# A nanobody on the strands and loop of a hotdog fold thioesterase

The nanobody covers a patch of β-strands and an adjoining loop on a bacterial hotdog fold thioesterase. The strands present glutamates and arginines alongside valine, threonine and leucine, while the loop carries an arginine and a glutamate before running into a pair of glycines.

Target sequence: MIDPQIEAQLRADAYARALGANIEAIEPGYSRVSLVVTPDMLNFHGITHGGVVFSLADIAFAAAGNSHGQTAVALNVNISFTNATGAGAHLVAEAREVNLGRATGLYEIVVTEREGGQLIAQCLATVYRKREYFGRGV

Starting nanobody: EVQLVESGGGVVQPGGSLRLSCAASGFTLKYAPMAWYRQAAGIERELIASIKTFDSISYVDSVKGRFTISRDNSENTMYLQMNSLRAEDTGLYYCARDLDVDKTDIYWGQGTLVTVSS

Modelled complex:
Amino acid sequence: MIDPQIEAQLRADAYARALGANIEAIEPGYSRVSLVVTPDMLNFHGITHGGVVFSLADIAFAAAGNSHGQTAVALNVNISFTNATGAGAHLVAEAREVNLGRATGLYEIVVTEREGGQLIAQCLATVYRKREYFGRGV
Amino acid sequence: EVQLVESGGGVVQPGGSLRLSCAASGFTLKYAPMAWYRQAAGIERELIASIKTFDSISYVDSVKGRFTISRDNSENTMYLQMNSLRAEDTGLYYCARDLDVDKTDIYWGQGTLVTVSS
């Protein structure tokens, strides 16, 4: 279980709120975040904007990467988009820690469509871990 | 249309083994959180095993070491291998697509009966 003060800070993600994303679960090295795609999130082809899919993956990645209370920032993200979705789609991003080095952490993120279970996007991403911690004693 | 069809139940003596199958259709099982529940007569369904995205597996204490959950993504099928069966394992076994997020789309199979008797 993660420290409740760390969890509270991770859940106070202003961009997740602006996007309408729901941070469903945060555990040590893991997160699950969901989003219902709205018409304002579509690209010029009428499908879910890749930026929305990436944003959802990034929110999940950040929550998992910072779940230990050590400040972690994105160093590299590689994303592959595998299937299109549209308005009304229920997207779920899940992130897991694959490896934890001294100053780095490697994470896998998958974005799926809830109803059909299809893989929408897959990421491999690295955080750089700073020598500072957050949520302690506050 | 999402469907879950359990099979493999039957009558078995104590100490015996069964393998249950849950064939999924209408969705890709690989990334879906899936679970096995069981229901003894007069008791509410209880979660006994789960498998999540990234193949994270958990079991209740009463089945740890005896039951093994797995899935074959090429067949879109989940399994429960049950070994060292005991009389208290008797019940109706359900597979479920058990999402934690909002409880709006929980899908159940029809159940398969397991009877452990001497």

Residues are numbered sequentially along each chain, without an antibody numbering scheme. Every structure and every effect on binding here comes from a model's assessment of the predicted interface, and none is measured.

In the starting complex, the nanobody's CDR1 lies against the glycines and the uncharged side chains. CDR2 sits on the strands around target Glu94, and CDR3 reaches from the loop to target Glu24 and Arg32.

## CDR2 and CDR1 on the strands

The first mutant has valine in place of Thr53, a CDR2 residue that rests against target Glu94 and hydrogen bonds to it. Predicted affinity decreases sharply, and the starting design is kept. The model can no longer place the nanobody with confidence. Valine is nearly the same shape as threonine but has a methyl where the hydroxyl was, so the likely cost is a carboxylate left facing hydrocarbon without its hydrogen bond.

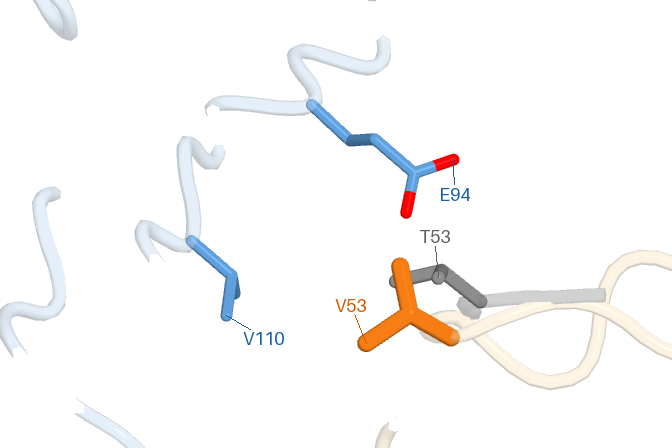
Valine in place of Thr53 near target Glu94 and Val110, with the old side chain in gray, the new one in orange and target residues in blue. Here and below, any dashes link polar atoms that lie close in one sampled model; the description keeps to bonds found in a majority of the models.

Next door, tyrosine in place of Phe54 alters a ring that lies across target Glu94, Ala95, Arg96, Glu108 and Val110. Predicted binding is much weaker, and phenylalanine stays. No reliable docking emerges for the mutant. Although several of these target residues are charged, their carbon stems can form a nonpolar bed for a ring, and that bed may have no room for an added hydroxyl.

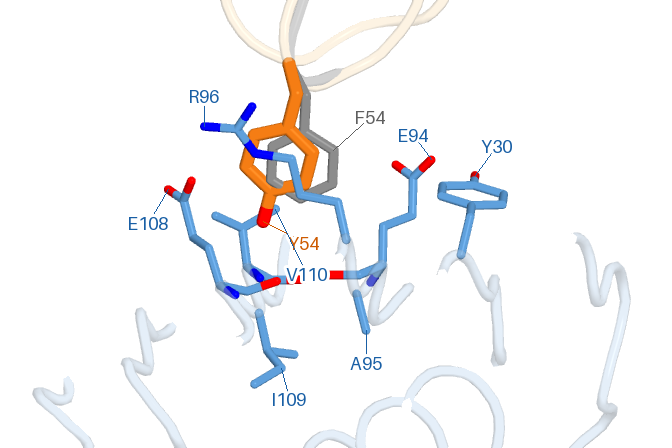
Tyrosine in place of Phe54, with target residues including Glu94, Arg96, Glu108 and Val110.

In CDR1, glutamate goes in place of Tyr31, which covers target Val110, Thr112 and Leu119. This mutant comes out far behind in the prediction and is dropped. Its position on the target is uncertain, but the chemistry suggests a reason: a largely nonpolar patch suits a broad ring and offers little to repay stripping water from a carboxylate.

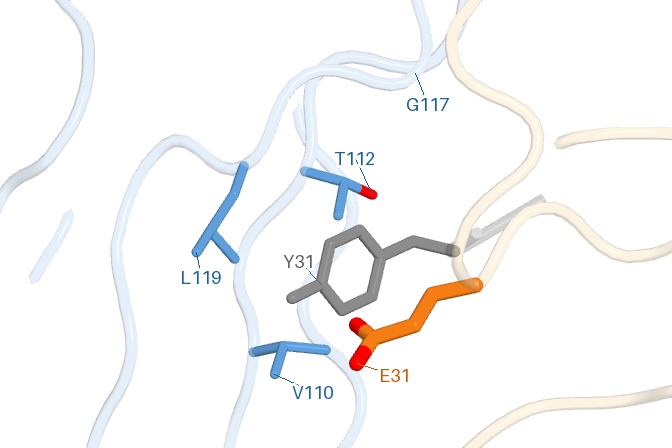
Glutamate in place of Tyr31, beside target Val110, Thr112, Gly117 and Leu119.

## Around the target's loop

Tyrosine in place of Phe27 changes a CDR1 ring that touches target Gly116. Predicted binding is essentially unchanged, so the replacement is not carried forward. The tyrosine contacts target Glu115, Gly116 and Gly117, and nanobody Arg97 now leans on Glu115 and forms a salt bridge with it. There seems to be room for a hydroxyl here, but the added contacts bring no evident advantage.

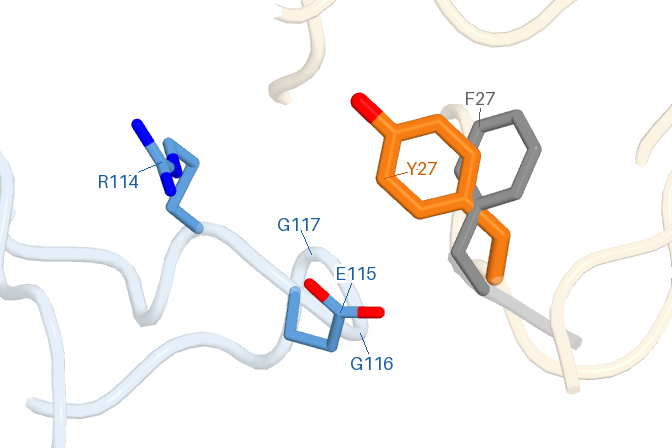
Tyrosine in place of Phe27, alongside target Arg114, Glu115, Gly116 and Gly117.

The next mutant carries asparagine in place of Thr28. This CDR1 threonine sits against target Gly117, and its main chain hydrogen bonds to that of target Gly116. By the model, the mutant is far less likely to bind, and threonine is retained. No well-defined complex results. Asparagine could make the same main-chain bond in principle, so the β-branched threonine may matter for holding the backbone in position or for fitting against the glycines.

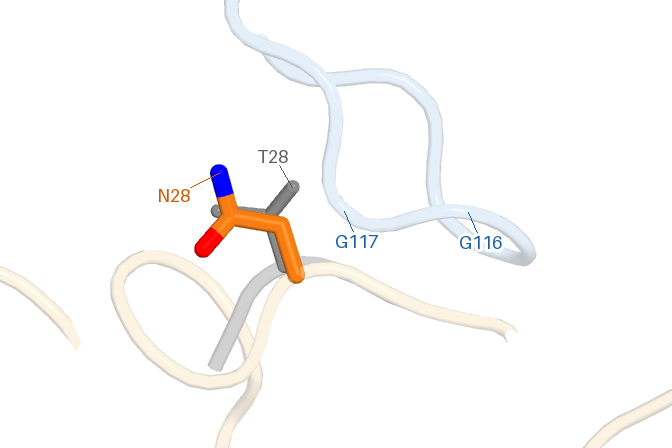
Asparagine in place of Thr28, next to target Gly116 and Gly117.

In CDR3, glutamine is tried in place of Asp102, which forms a salt bridge with target Arg114. Predicted binding is greatly reduced, leaving the starting nanobody as the best design so far. The model finds no convincing placement. Loss of the charge pair is the simplest explanation, though glutamine is also longer, and this mutant does not separate the two effects.

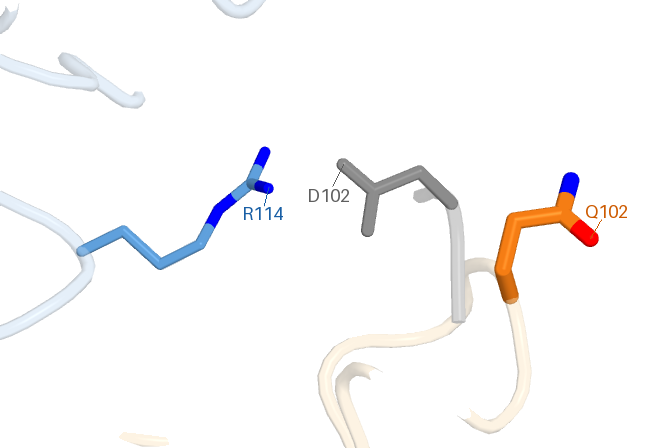
Glutamine in place of Asp102, with target Arg114.

## The CDR2 face and a position in CDR3

Arginine in place of Ser56 changes a CDR2 position that has no consistent contact with the target. Predicted affinity increases, and this becomes the best design so far. The arginine forms a salt bridge with target Glu27 and lies against target Tyr30, to which it also hydrogen bonds. Its length probably brings in partners that serine cannot reach, enough to outweigh the nearby positive charge of target Arg32.

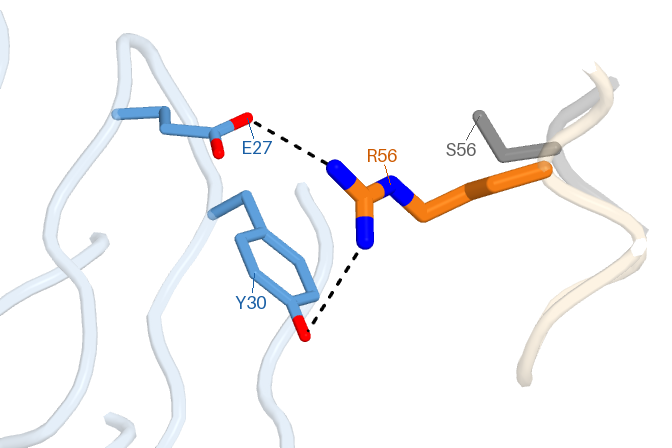
Arginine in place of Ser56, with target Glu27 and Tyr30.

With Arg56 carried forward, leucine goes in place of Asp98, a CDR3 residue with no regular partner on the target. The prediction puts the two designs about level, and aspartate remains. Leucine does not engage the target either, so removing the charge here appears to do little by itself.

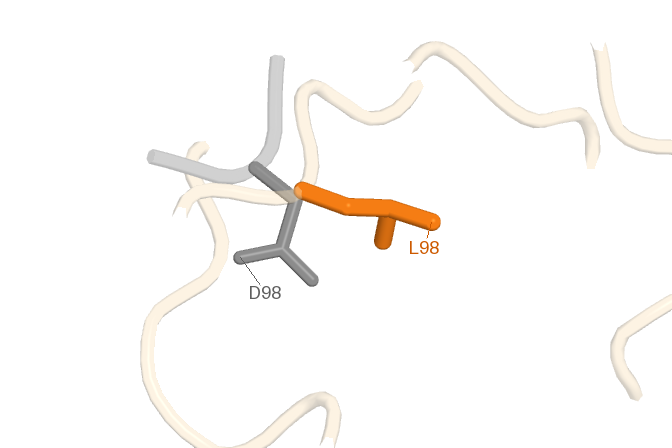
Leucine in place of Asp98, with no target residue near enough to be shown.

Back in CDR2, asparagine in place of Phe54 replaces a ring that now touches target Tyr30 as well as Glu94, Ala95, Arg96, Glu108 and Val110. There is a large decrease in predicted affinity, and the mutant is set aside. Its binding mode is unresolved. A small polar amide presumably cannot cover the surface that the phenyl ring does.

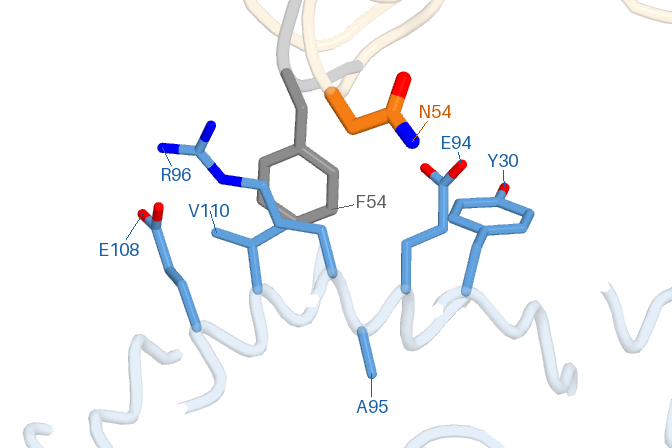
Asparagine in place of Phe54, among target Tyr30, Glu94, Ala95, Arg96, Glu108 and Val110.

Lysine in place of Arg56 changes the nanobody side chain that pairs with target Glu27 and engages Tyr30, close to target Arg32. Predicted binding is weaker, so arginine stays. Lysine keeps the salt bridge and avoids the close approach to Arg32, but loses both the packing and the hydrogen bond with Tyr30. This suggests that arginine's flat guanidinium group contributes something beyond its charge.

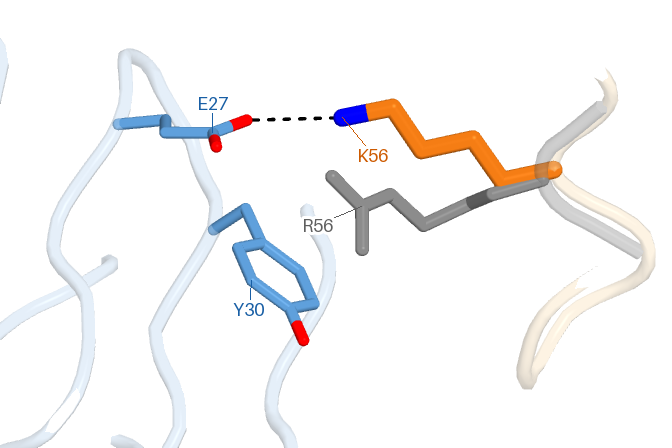
Lysine in place of Arg56, near target Glu27 and Tyr30.

Another mutant puts leucine in place of Phe54, the nanobody ring seated among target Tyr30, Arg96, Val110 and their neighbours. It falls far behind in the prediction and is not kept. The model again gives no dependable complex. Leucine is hydrophobic but smaller and branched, so, taken with tyrosine and asparagine, it points to a site that needs the size and flatness of an unsubstituted ring.

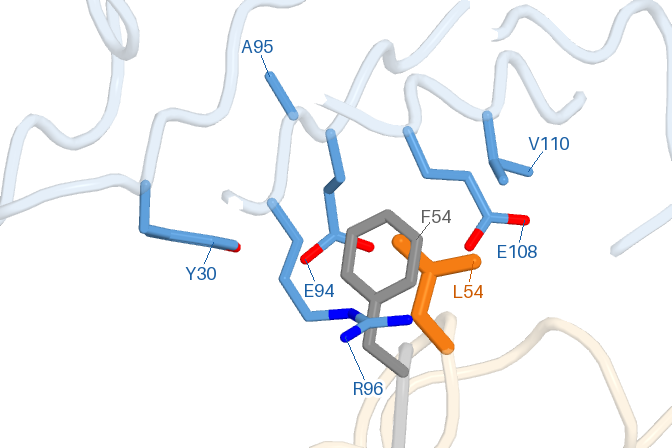
Leucine in place of Phe54, with target residues including Tyr30, Glu94, Arg96 and Val110.

Valine in place of Thr53 is now tried in the design carrying Arg56, where the threonine still touches and hydrogen bonds to target Glu94. Predicted binding is again much weaker, and threonine stays. The nanobody has no settled orientation, so the contacts made by Arg56 apparently cannot make up for the missing hydroxyl.

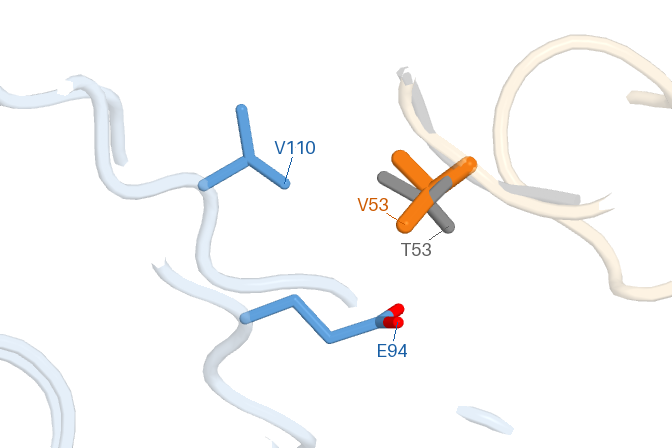
Valine in place of Thr53, beside target Glu94 and Val110.

## Along CDR3

Valine in place of Ile106 shortens a CDR3 side chain that makes no lasting contact with the target. Predicted affinity is about the same, and isoleucine is kept. The valine also stays clear of the target, which is probably why the lost carbon matters little.

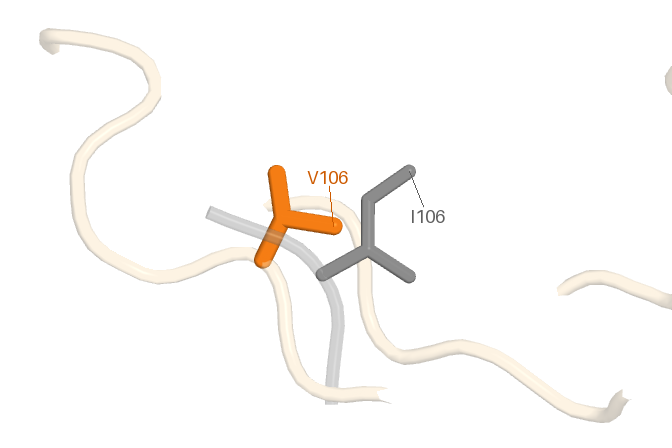
Valine in place of Ile106, with no target residue close enough to draw.

At the other end of CDR3, tyrosine goes in place of Arg97, which hydrogen bonds to the backbone of target Arg114 and Glu115. The model makes this mutant much less likely to bind, and it is dropped. No trustworthy arrangement of the two chains is found. A guanidinium group can donate hydrogen bonds to neighbouring backbone carbonyls at once, a hold on the loop that a rigid phenol is unlikely to reproduce.

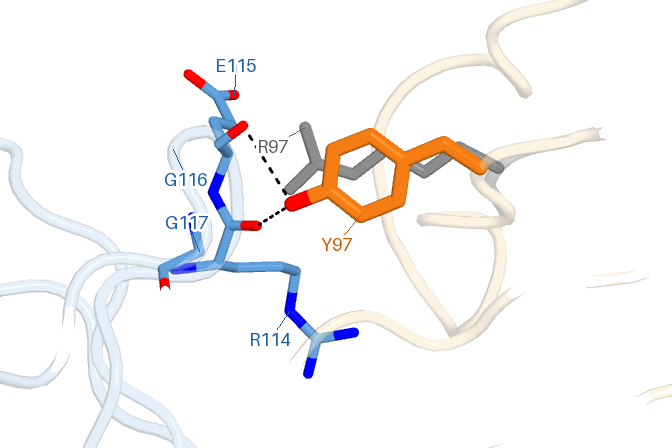
Tyrosine in place of Arg97, by target Arg114, Glu115, Gly116 and Gly117.

Phenylalanine in place of Asp98 returns to the nanobody aspartate that has no stable target contact. Predicted binding is improved, and the mutant, with both Arg56 and Phe98, becomes the best design so far. The ring has no stable target contact either, although nanobody Val101 now rests against target Arg32. The contacts do not directly explain the gain. Since leucine made no difference, the larger aromatic side chain may be influencing how CDR3 sits.

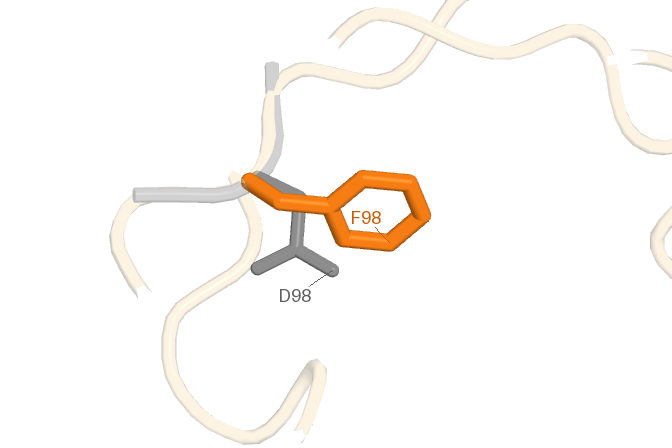
Phenylalanine in place of Asp98, with no target residue within drawing range.

## CDR1 and CDR2 over the sheet

On this background, serine in place of Tyr31 replaces the CDR1 ring lying over target Val110, Thr112 and Leu119. Predicted affinity decreases steeply, and tyrosine is retained. The model cannot dock the mutant with any certainty. Serine has a hydroxyl and no charge, yet fares poorly just as glutamate did, so the missing ring is the likely common cause.

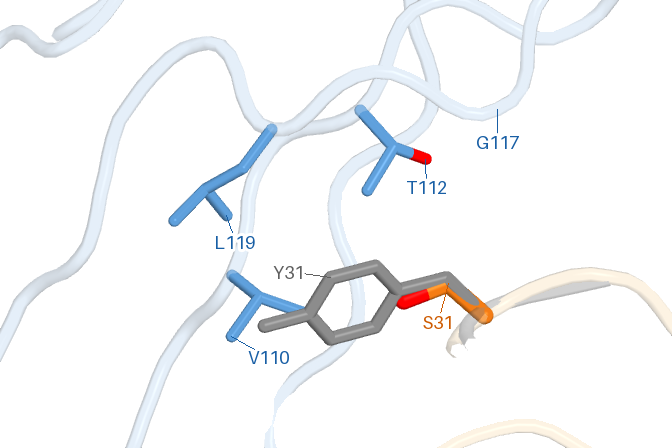
Serine in place of Tyr31, with target Val110, Thr112, Gly117 and Leu119.

Tyrosine in place of Phe54 is then tried alongside Arg56 and Phe98, with the original ring still spanning the strands from target Tyr30 to Val110. Once more predicted binding is greatly reduced, and phenylalanine stays. The complex is again poorly defined. The same result in two backgrounds suggests that intolerance of the hydroxyl is local to this site.

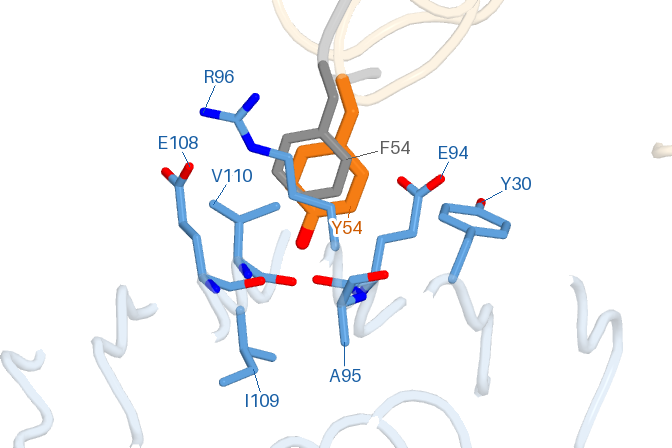
Tyrosine in place of Phe54, among target residues including Tyr30, Glu94, Arg96, Glu108 and Val110.

Aspartate in place of Pro33 changes a CDR1 residue with no persistent target contact. This mutant comes out ahead in the prediction and is kept. The aspartate forms a salt bridge with target Arg32, which also gains a backbone hydrogen bond with nanobody Leu99. Against that, the new carboxylate lies near target Glu94, and nanobody Arg56 loses its salt bridge to target Glu27. Engaging Arg32 seems to outweigh these costs, though removing proline may also let the backbone adjust.

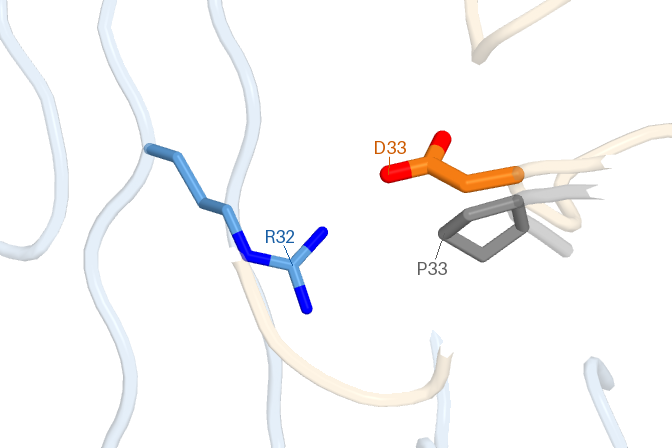
Aspartate in place of Pro33, with target Arg32.

## The whole interface

The best design of the series combines aspartate in place of Pro33, arginine in place of Ser56 and phenylalanine in place of Asp98.

Its sequence is: EVQLVESGGGVVQPGGSLRLSCAASGFTLKYADMAWYRQAAGIERELIASIKTFDRISYVDSVKGRFTISRDNSENTMYLQMNSLRAEDTGLYYCARFLDVDKTDIYWGQGTLVTVSS

Its predicted binding is much stronger than that of the starting nanobody, although the model is only moderately confident of the interface. In this complex nanobody Arg56 keeps its hold on target Tyr30 and pairs with target Glu94, which may soften the repulsion between that glutamate and nanobody Asp33. The salt bridge from nanobody Asp102 to target Arg114 is no longer evident, and nanobody Leu99 lies against that arginine.

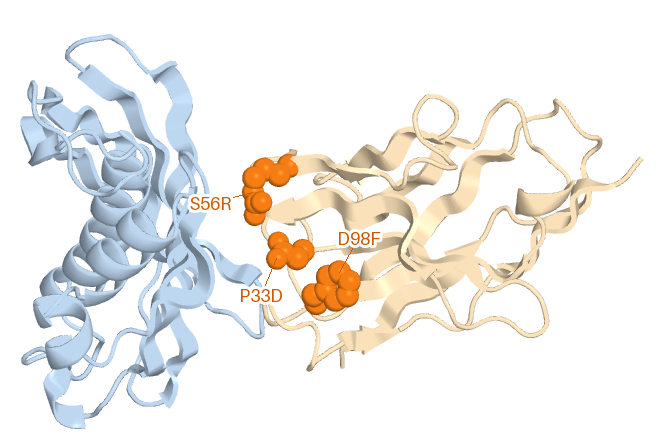
The whole final complex, with the target in pale blue, the nanobody in pale orange and the side chains that differ from the start as orange spheres.

The predictions favor a binder that lays aromatic rings on the strands: phenylalanine at position 54 over target Ala95, Val110 and the surrounding charged residues, and tyrosine at 31 over target Val110, Thr112 and Leu119. Around these they favor threonine at 53 to hydrogen bond with target Glu94, and threonine at 28 and arginine at 97 to hold the backbone of the target's loop. Arginine at 56, reaching target Tyr30 and a glutamate, and aspartate at 33, facing target Arg32, add to predicted affinity. So does phenylalanine at 98, probably indirectly.

By the same predictions, the replacements to avoid in the binder include several that look conservative: tyrosine or leucine at 54, valine at 53, asparagine at 28 and, less severely, lysine at 56. Trading the ring at 31 or 54 for a smaller polar side chain is also strongly disfavored, as are tyrosine at 97 and, at least in the starting design, glutamine at 102. Tyrosine at 27, leucine at 98 and valine at 106 are tolerated where they are tried, but bring no predicted gain.